Student: The target is a DinB-like domain-containing protein from Chloroflexota.

Target sequence: MSEDTREQLISKLETSQRQLTALLNSVADNQDWQPSPDAWSFRYQAAHLATVEKEAYWDRVTRIAAGENPHFEPYFNTGRDFSQHELGNSLREWAVTRRKIIDFVRSLPQEKITLTGTHDTFGTITVLDVLQGMLDHDREHLGELTQLVADCRTEVQHS

Starting nanobody, numbered sequentially: QVQLQESGGGLVQSGGSLRLSCAASRNISILSYMGWYRQAPGNQRELVASIIKTGRTYYVDSVKGRFTISRDIAENTVYLQMNSLNPEDTAVYYCKGYNTSSPYYPEYWGKGTQVTVSS

Predicted starting complex, target first:
């Protein structure tokens, strides 16, 4: 871990989640809007955030901390049908899982912080490396969604 | 859809250097990450190096200090600079990209380029 402590990473994750939640809530009434027919809707984006947290990040932190030396593949939503996932519910589920991960990592004794697993994309990773990956992922989506929300508002305003 | 094309492979003596290039058909800034993988005969394909959208880089231990991944967004190209090569680096090297903005195929692979390191 280069420059961030456990608590600095946690603080940044809380901030990035609040920012993404605010953006997605601001377009909840247009959750099925798409910038093109082949692009994700806001419904899909919120469901993605909730599912990657629950199905990948939680699994990664718990199995690394358990000393399993696990191997991870990249997480994909390919072929997933999120049409039944309501945006507000997805954001609430995401918040529950994010809190669970944060509380789990905050409570870890120091000897568990040094345990590792491997990832096809990232090589050898610790629990703190998983948190850094979560932050990078949040920030990537934050940049993309900032523009998409602006585009959605412009299109709706002129309809 | 992104198409990836590797180049720069070849035969080199132990201790030598090669620079692999991976040209993308579309703007690489839309990809969540790009990376280099390699597969020697009889082995599984393995990670060598990767770079994510924020610019953070990752390497397997066996190549740290010898290999450098970089990208040129303006040229839609990712590079792997390979220094201090040894025969155990001999493999087909593949470029991979991952697109988070597409619900169809989030992964793209190149066709591979052969790197052979002679003793």
């Amino acid at each position: 871990m280069s420059e961030d402590t456990r608590e600095q990473l946690i603080s940044k994750l809380e901030t990035s989640q609040r920012q993404l939640t605010a953006l997605l809530n601001s377009v909840a009434d247009n959750q099925d809007w798409q910038p093109s027919p082949d692009a994700w809707s806001f419904r899909y984006q919120a469901a993605h955030l909730a599912t990657v947290e629950k199905e990948a990040y939680w699994d990664r932190v718990t199995r690394i901390a358990a000393g399993e030396n696990p191997h991870f593949e990249p997480y994909f939503n390919t072929g997933r049908d999120f049409s039944q996932h309501e945006l507000g519910n997805s954001l609430r589920e995401w918040a529950v899982t994010r809190r669970k991960i944060i509380d789990f990592v905050r409570s870890l004794p120091q000897e568990k912080i040094t345990l590792t697993g491997t990832h096809d994309t990232f090589g050898t990773i610790t629990v703190l490396d998983v948190l850094q990956g979560m932050l990078d992922h949040d920030r990537e989506h934050l940049g993309e969604l900032t523009q998409l929300v602006a585009d959605c508002r412009t299109e709706v305003q002129h309809s | 859809q992104v198409q990836l094309q590797e180049s720069g492979g070849g035969l080199v003596q132990s201790g030598g250097s090669l620079r692999l290039s991976c040209a993308a058909s579309r703007n690489i800034s839309i990809l969540s990450y790009m990376g280099w993988y390699r597969q020697a005969p009889g082995n599984q394909r393995e990670l060598v190096a990767s770079i994510i959208k924020t610019g953070r880089t990752y390497y397997v231990d066996s190549v740290k200090g010898r290999f450098t991944i970089s990208r040129d967004i303006a040229e839609n190209t990712v590079y792997l600079q390979m220094n201090s090569l040894n025969p155990e680096d001999t493999a087909v090297y593949y470029c991979k990209g991952y697109n988070t903005s597409s619900p169809y195929y989030p992964e793209y692979w190149g066709k591979g380029t052969q790197v052979t390191v002679s003793s």

Tutor: All structures and binding effects here are predictions, and none is measured.

Student: What does Y98L+E107V do to the nanobody?

Tutor: It reduces predicted binding. In the parent, both CDR3 residues lie against target F76, while the variant has no reliable placement. Shorter side chains may cover that ring less well, though either substitution could be responsible.

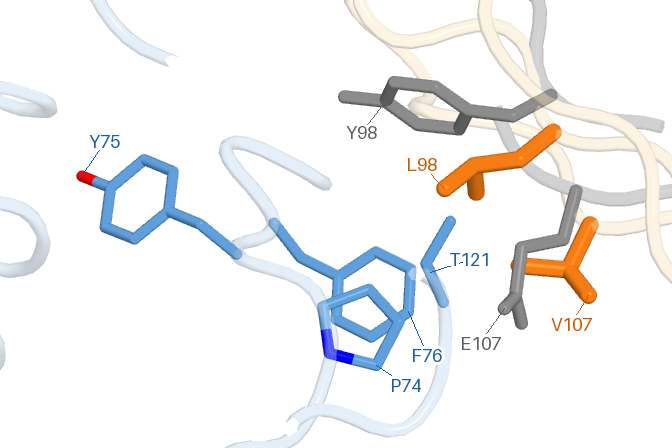
Y98L+E107V near target P74, F76 and T121, with old side chains gray, new ones orange and target residues blue. Dashes in these pictures mark polar contacts in a single prediction; the text follows the consensus of the predictions, so the two can differ.

Student: And S50Y+T100I?

Tutor: Predicted binding is reduced, with no dependable binding geometry. The parent's S50, in CDR2, hydrogen-bonds to the backbone of target T121, while T100 only grazes target W40 and E140. Tyrosine may be too bulky for that close backbone approach.

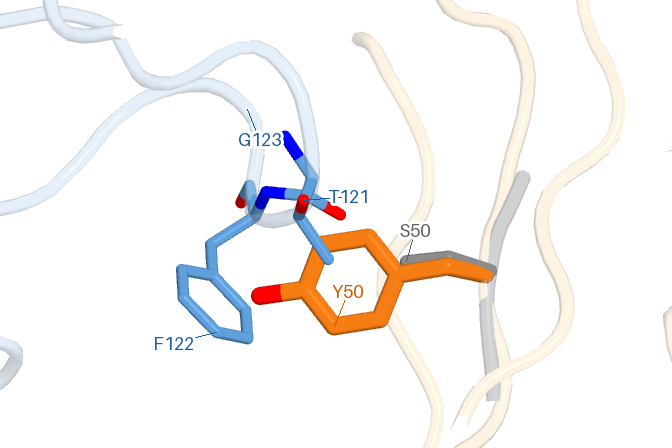
S50Y overlaid on the parent's pose, near target T121, F122 and G123.

Student: How about T100V+Y105E?

Tutor: Predicted binding is improved, making this the parent. V100 still brushes target W40 and E140, and now also H48, H137 and H141. Position 105 has no stable target contact before or after, so the contacts hardly explain the gain.

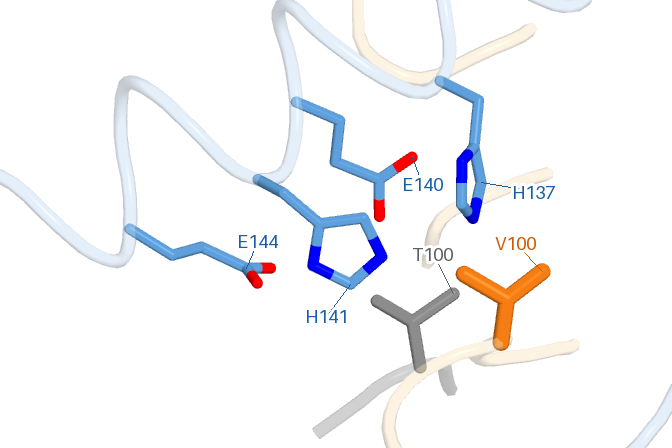
T100V near target H137, E140, H141 and E144.

Student: What happens with K53Y+Y58F?

Tutor: Predicted binding is greatly reduced, and the placement becomes uncertain. In CDR2, the parent's K53 lies against target E140 and forms a salt bridge with E144, while Y58 rests on target F122. Phenylalanine keeps a ring, but tyrosine cannot replace lysine's charge, making K53Y the likelier cause.

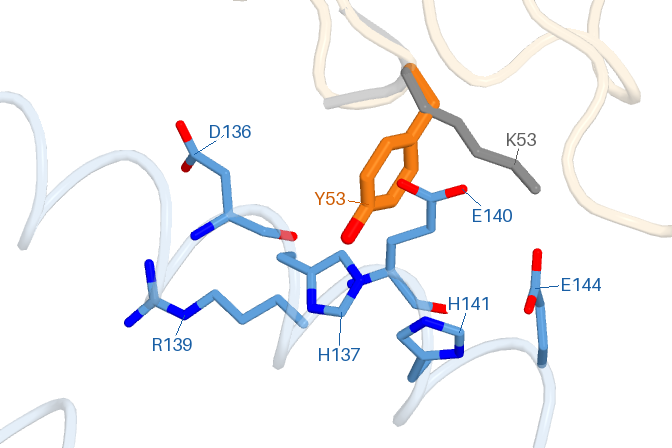
K53Y overlaid on the parent's pose, near target D136, E140 and E144.

Student: And K53Y+S101T?

Tutor: Again predicted binding is sharply reduced, without a credible pose. The parent's S101 contacts target W40 and hydrogen-bonds to both W40 and E144. Threonine keeps a hydroxyl, so the shared loss of lysine beside an acidic helix is suspect.

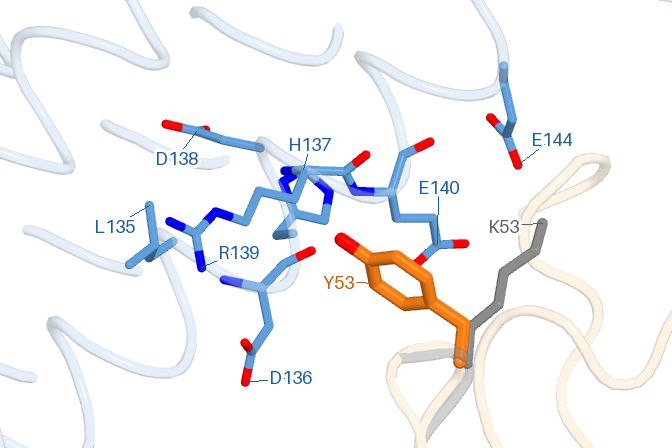
K53Y overlaid on the parent's pose, near target R139, E140 and E144.

Student: What about S32R+S50E?

Tutor: Predicted binding is strongly reduced, and no pose is trustworthy. The parent's S32, in CDR1, hydrogen-bonds to target E140, and S50 to the target's T121 backbone. Arginine complements the acid, but both replacements may be too long for these sites.

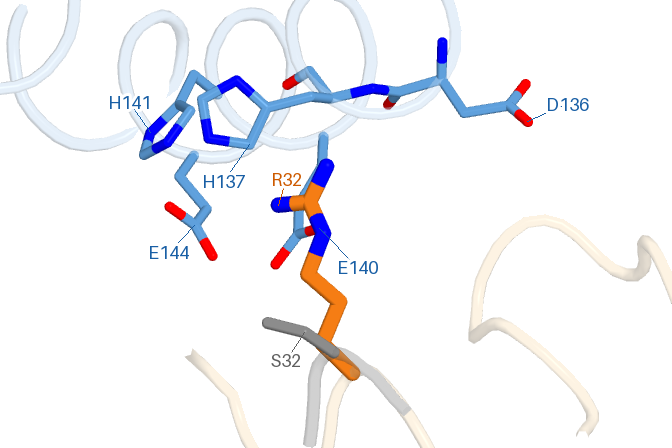
S32R overlaid on the parent's pose, near target H137, E140 and E144.

Student: S32D+V100S?

Tutor: The prediction is for greatly reduced binding, with no settled placement. Aspartate replaces a hydrogen-bond donor with a charge that may repel target E140. Serine could also give up valine's light contacts with the target's histidines.

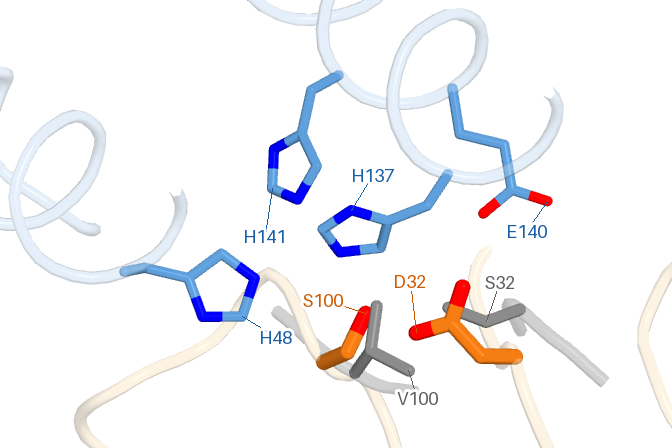
V100S+S32D near target H48, H137, E140 and H141.

Student: How does I52S+V100L fare?

Tutor: Predicted binding is much reduced, and the pose is unreliable. The parent's I52 sits against target D136. Serine offers less packing surface, while leucine may fit poorly where valine only skims the target.

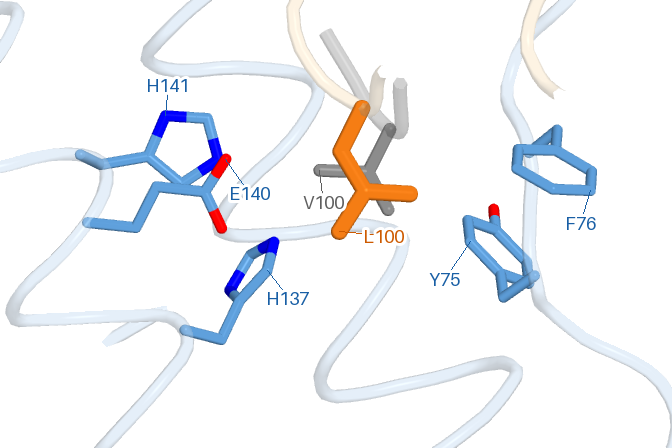
V100L near target F76, H137, E140 and H141.

Student: And V100T+P106G?

Tutor: This improves predicted binding and becomes the parent. The restored T100 lightly touches target W40, Y75 and F76, and G106 only grazes F76, where proline packed. Elsewhere, binder Y98 gains contact with target T121, and binder E105 now meets F76 and hydrogen-bonds to the N77 backbone. Glycine's flexibility may let CDR3 settle differently, though its effect is not isolated.

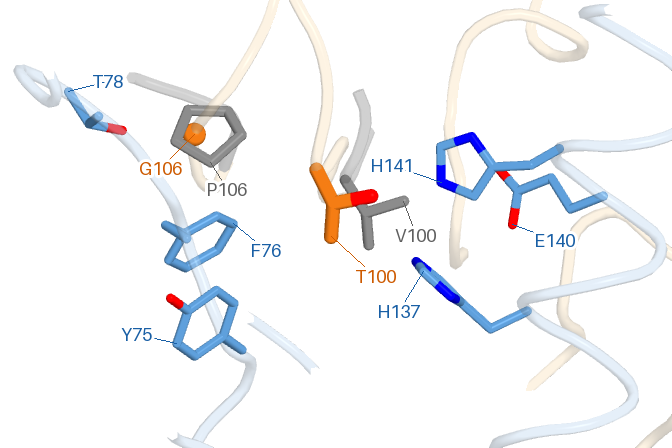
V100T+P106G near target Y75, F76, T78 and E140.

Student: What of R56Q+T100L?

Tutor: Predicted binding is heavily reduced, with no convincing placement. The parent's R56, in CDR2, lies along target Q132 and forms a salt bridge with D136, which neutral glutamine cannot do. Leucine again replaces a smaller, lightly engaged residue at 100 and may contribute.

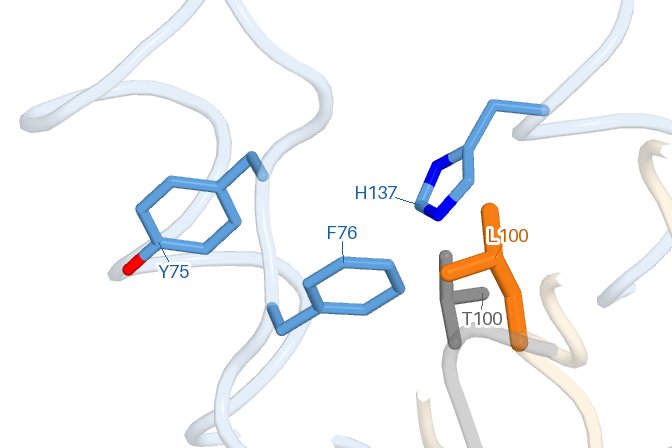
T100L near target Y75, F76 and H137.

Student: P103F+G106D?

Tutor: Predicted binding is greatly reduced here too, leaving the pose unresolved. The parent's P103 rests on target D38, and G106 brushes target F76. Replacing a rigid proline and a flexible glycine could reshape CDR3, and aspartate puts charge near an aromatic ring.

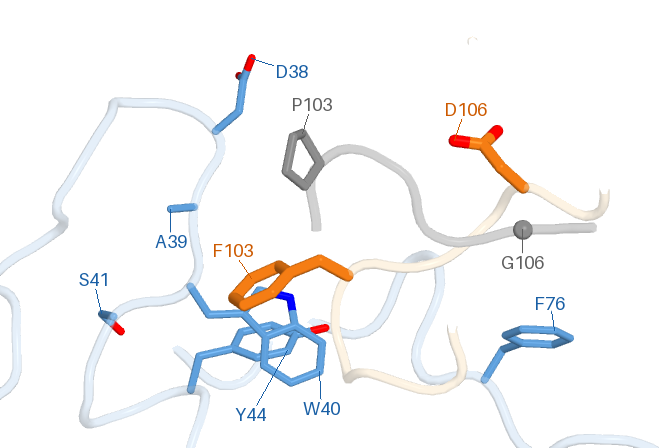
P103F+G106D overlaid on the parent's pose, near target D38, W40 and F76.

Student: What does Y33F+N99A do?

Tutor: It reduces predicted binding. In CDR1, F33 keeps tyrosine's contact with target T121 but loses F122, while position 99 still just grazes target F76. Binder K96 loses its salt bridge to target D120. That may outweigh a new hydrogen bond from binder T100 to target E140 and relief of binder E107's like-charge approach to D120.

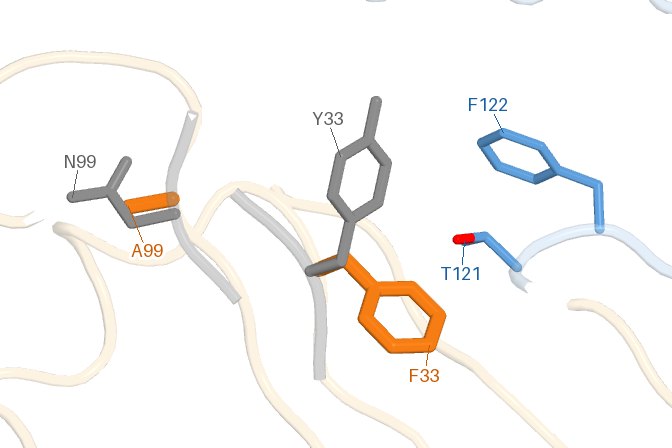
Y33F+N99A near target T121 and F122.

Student: And Y33F+S50Q?

Tutor: Predicted binding is far reduced, with no reliable pose. The parent's Y33 and S50 both engage target T121. The drop exceeds that of the previous Y33F variant, suggesting that glutamine fits poorly at serine's backbone contact.

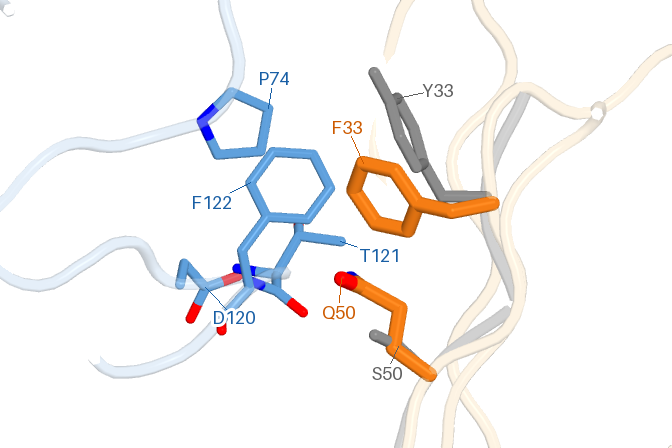
Y33F+S50Q overlaid on the parent's pose, near target D120, T121 and F122.

Student: How about R56K+S101A?

Tutor: Predicted binding is sharply reduced, and the placement is uncertain. Lysine keeps the charge but may not reproduce arginine's reach and geometry at target D136. Alanine removes the hydroxyl of S101, which lies against target W40 in the parent. Either could matter.

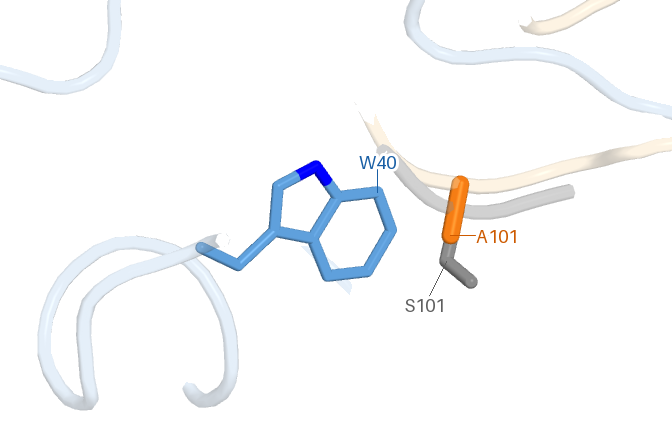
S101A overlaid on the parent's pose, near target W40.

Student: I52L+S102Y?

Tutor: Predicted binding is reduced. Position 52 still contacts target F122 and D136, and position 102 still contacts target W40, so the added ring finds no new partner. Binder E105 loses a hydrogen bond to target T78, perhaps because CDR3 shifts.

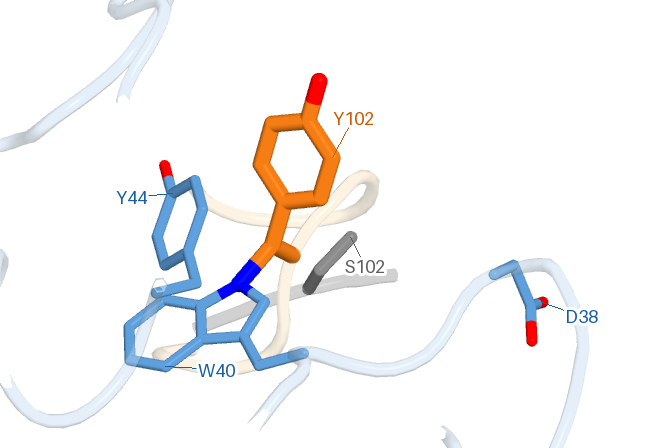
S102Y near target D38, W40 and Y44.

Student: What happens with Y58F+Y98V?

Tutor: Predicted binding is improved, and this is the new parent. F58 stays on target F122. V98 keeps target P74 and F76 but gives up tyrosine's packing and hydrogen bond with T121. Meanwhile, binder Y33 reaches target P74, framework Y37 gains a hydrogen bond to target D120, and binder S50 nestles against T121. The smaller valine may let these neighbors close in, though the substitutions share the credit.

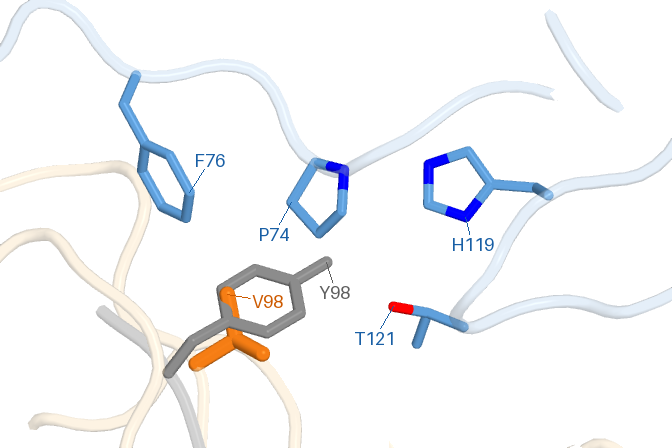
Y98V near target P74, F76, H119 and T121.

Student: And F58P+N99S?

Tutor: The pair reduces predicted binding. P58 still touches target F122, and S99 grazes target F76 as asparagine did. Binder T54 gains target D136 and binder S102 gains W40. However, binder Y37 loses a hydrogen bond to D120, T100 its packing against F76, and P103 its contact with D38. Proline may distort the strand at the end of CDR2.

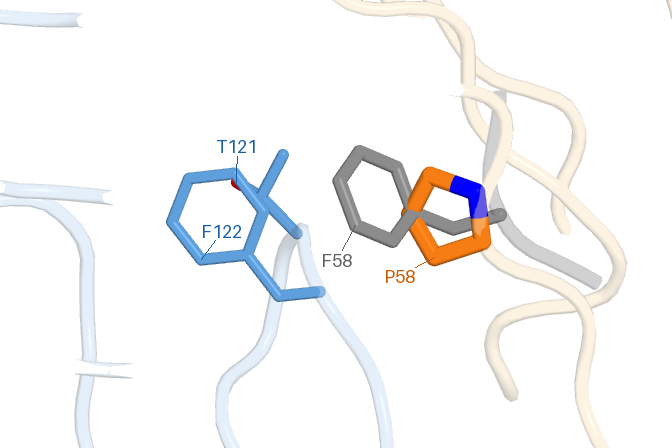
F58P near target T121 and F122.

Student: What about K53A+E105L?

Tutor: Predicted binding is greatly reduced, with no dependable pose. The parent's K53 forms salt bridges with target E140 and E144. Its E105 lies against target W40, F76 and N77, hydrogen-bonding to the N77 and T78 backbones and the T78 side chain. Neither nonpolar replacement can make those side-chain bonds.

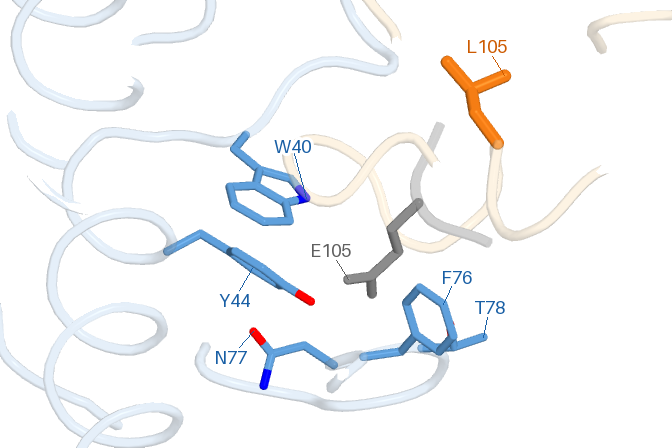
E105L overlaid on the parent's pose, near target W40, F76, N77 and T78.

Student: Which design is best overall?

Tutor: The one carrying Y58F+Y98V+Y105E+P106G. Its predicted binding is greatly improved over the start, with moderate confidence in the interface.

Final sequence: QVQLQESGGGLVQSGGSLRLSCAASRNISILSYMGWYRQAPGNQRELVASIIKTGRTFYVDSVKGRFTISRDIAENTVYLQMNSLNPEDTAVYYCKGVNTSSPYEGEYWGKGTQVTVSS

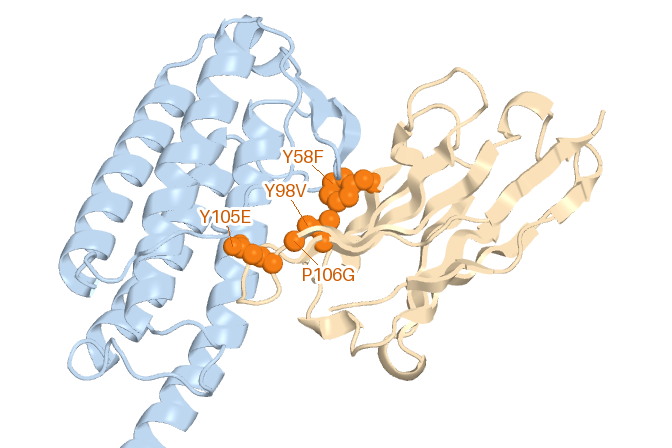
The whole final complex, with target pale blue, binder pale orange and side chains differing from the start as orange spheres.

Student: What does this target want from a binder?

Tutor: The predictions favor K53 and R56 facing the target's acidic D136, E140 and E144, with small hydroxyl-bearing S32 and S101 bonding to E140. Around target D120, T121 and F122, they favor a small S50, packing from Y33, I52 and F58, a hydrogen bond from Y37 and a positive charge from K96.

In CDR3, they favor compact V98 and T100 against target F76, P103 against D38 to W40, and E105 bonding to N77 and T78, beside a flexible G106.

They disfavor variants that remove the positive charges at 53 or 56, enlarge 50, put a charge at 32, or place leucine at 100 or 105. Because the substitutions come in pairs, these individual preferences remain inferences.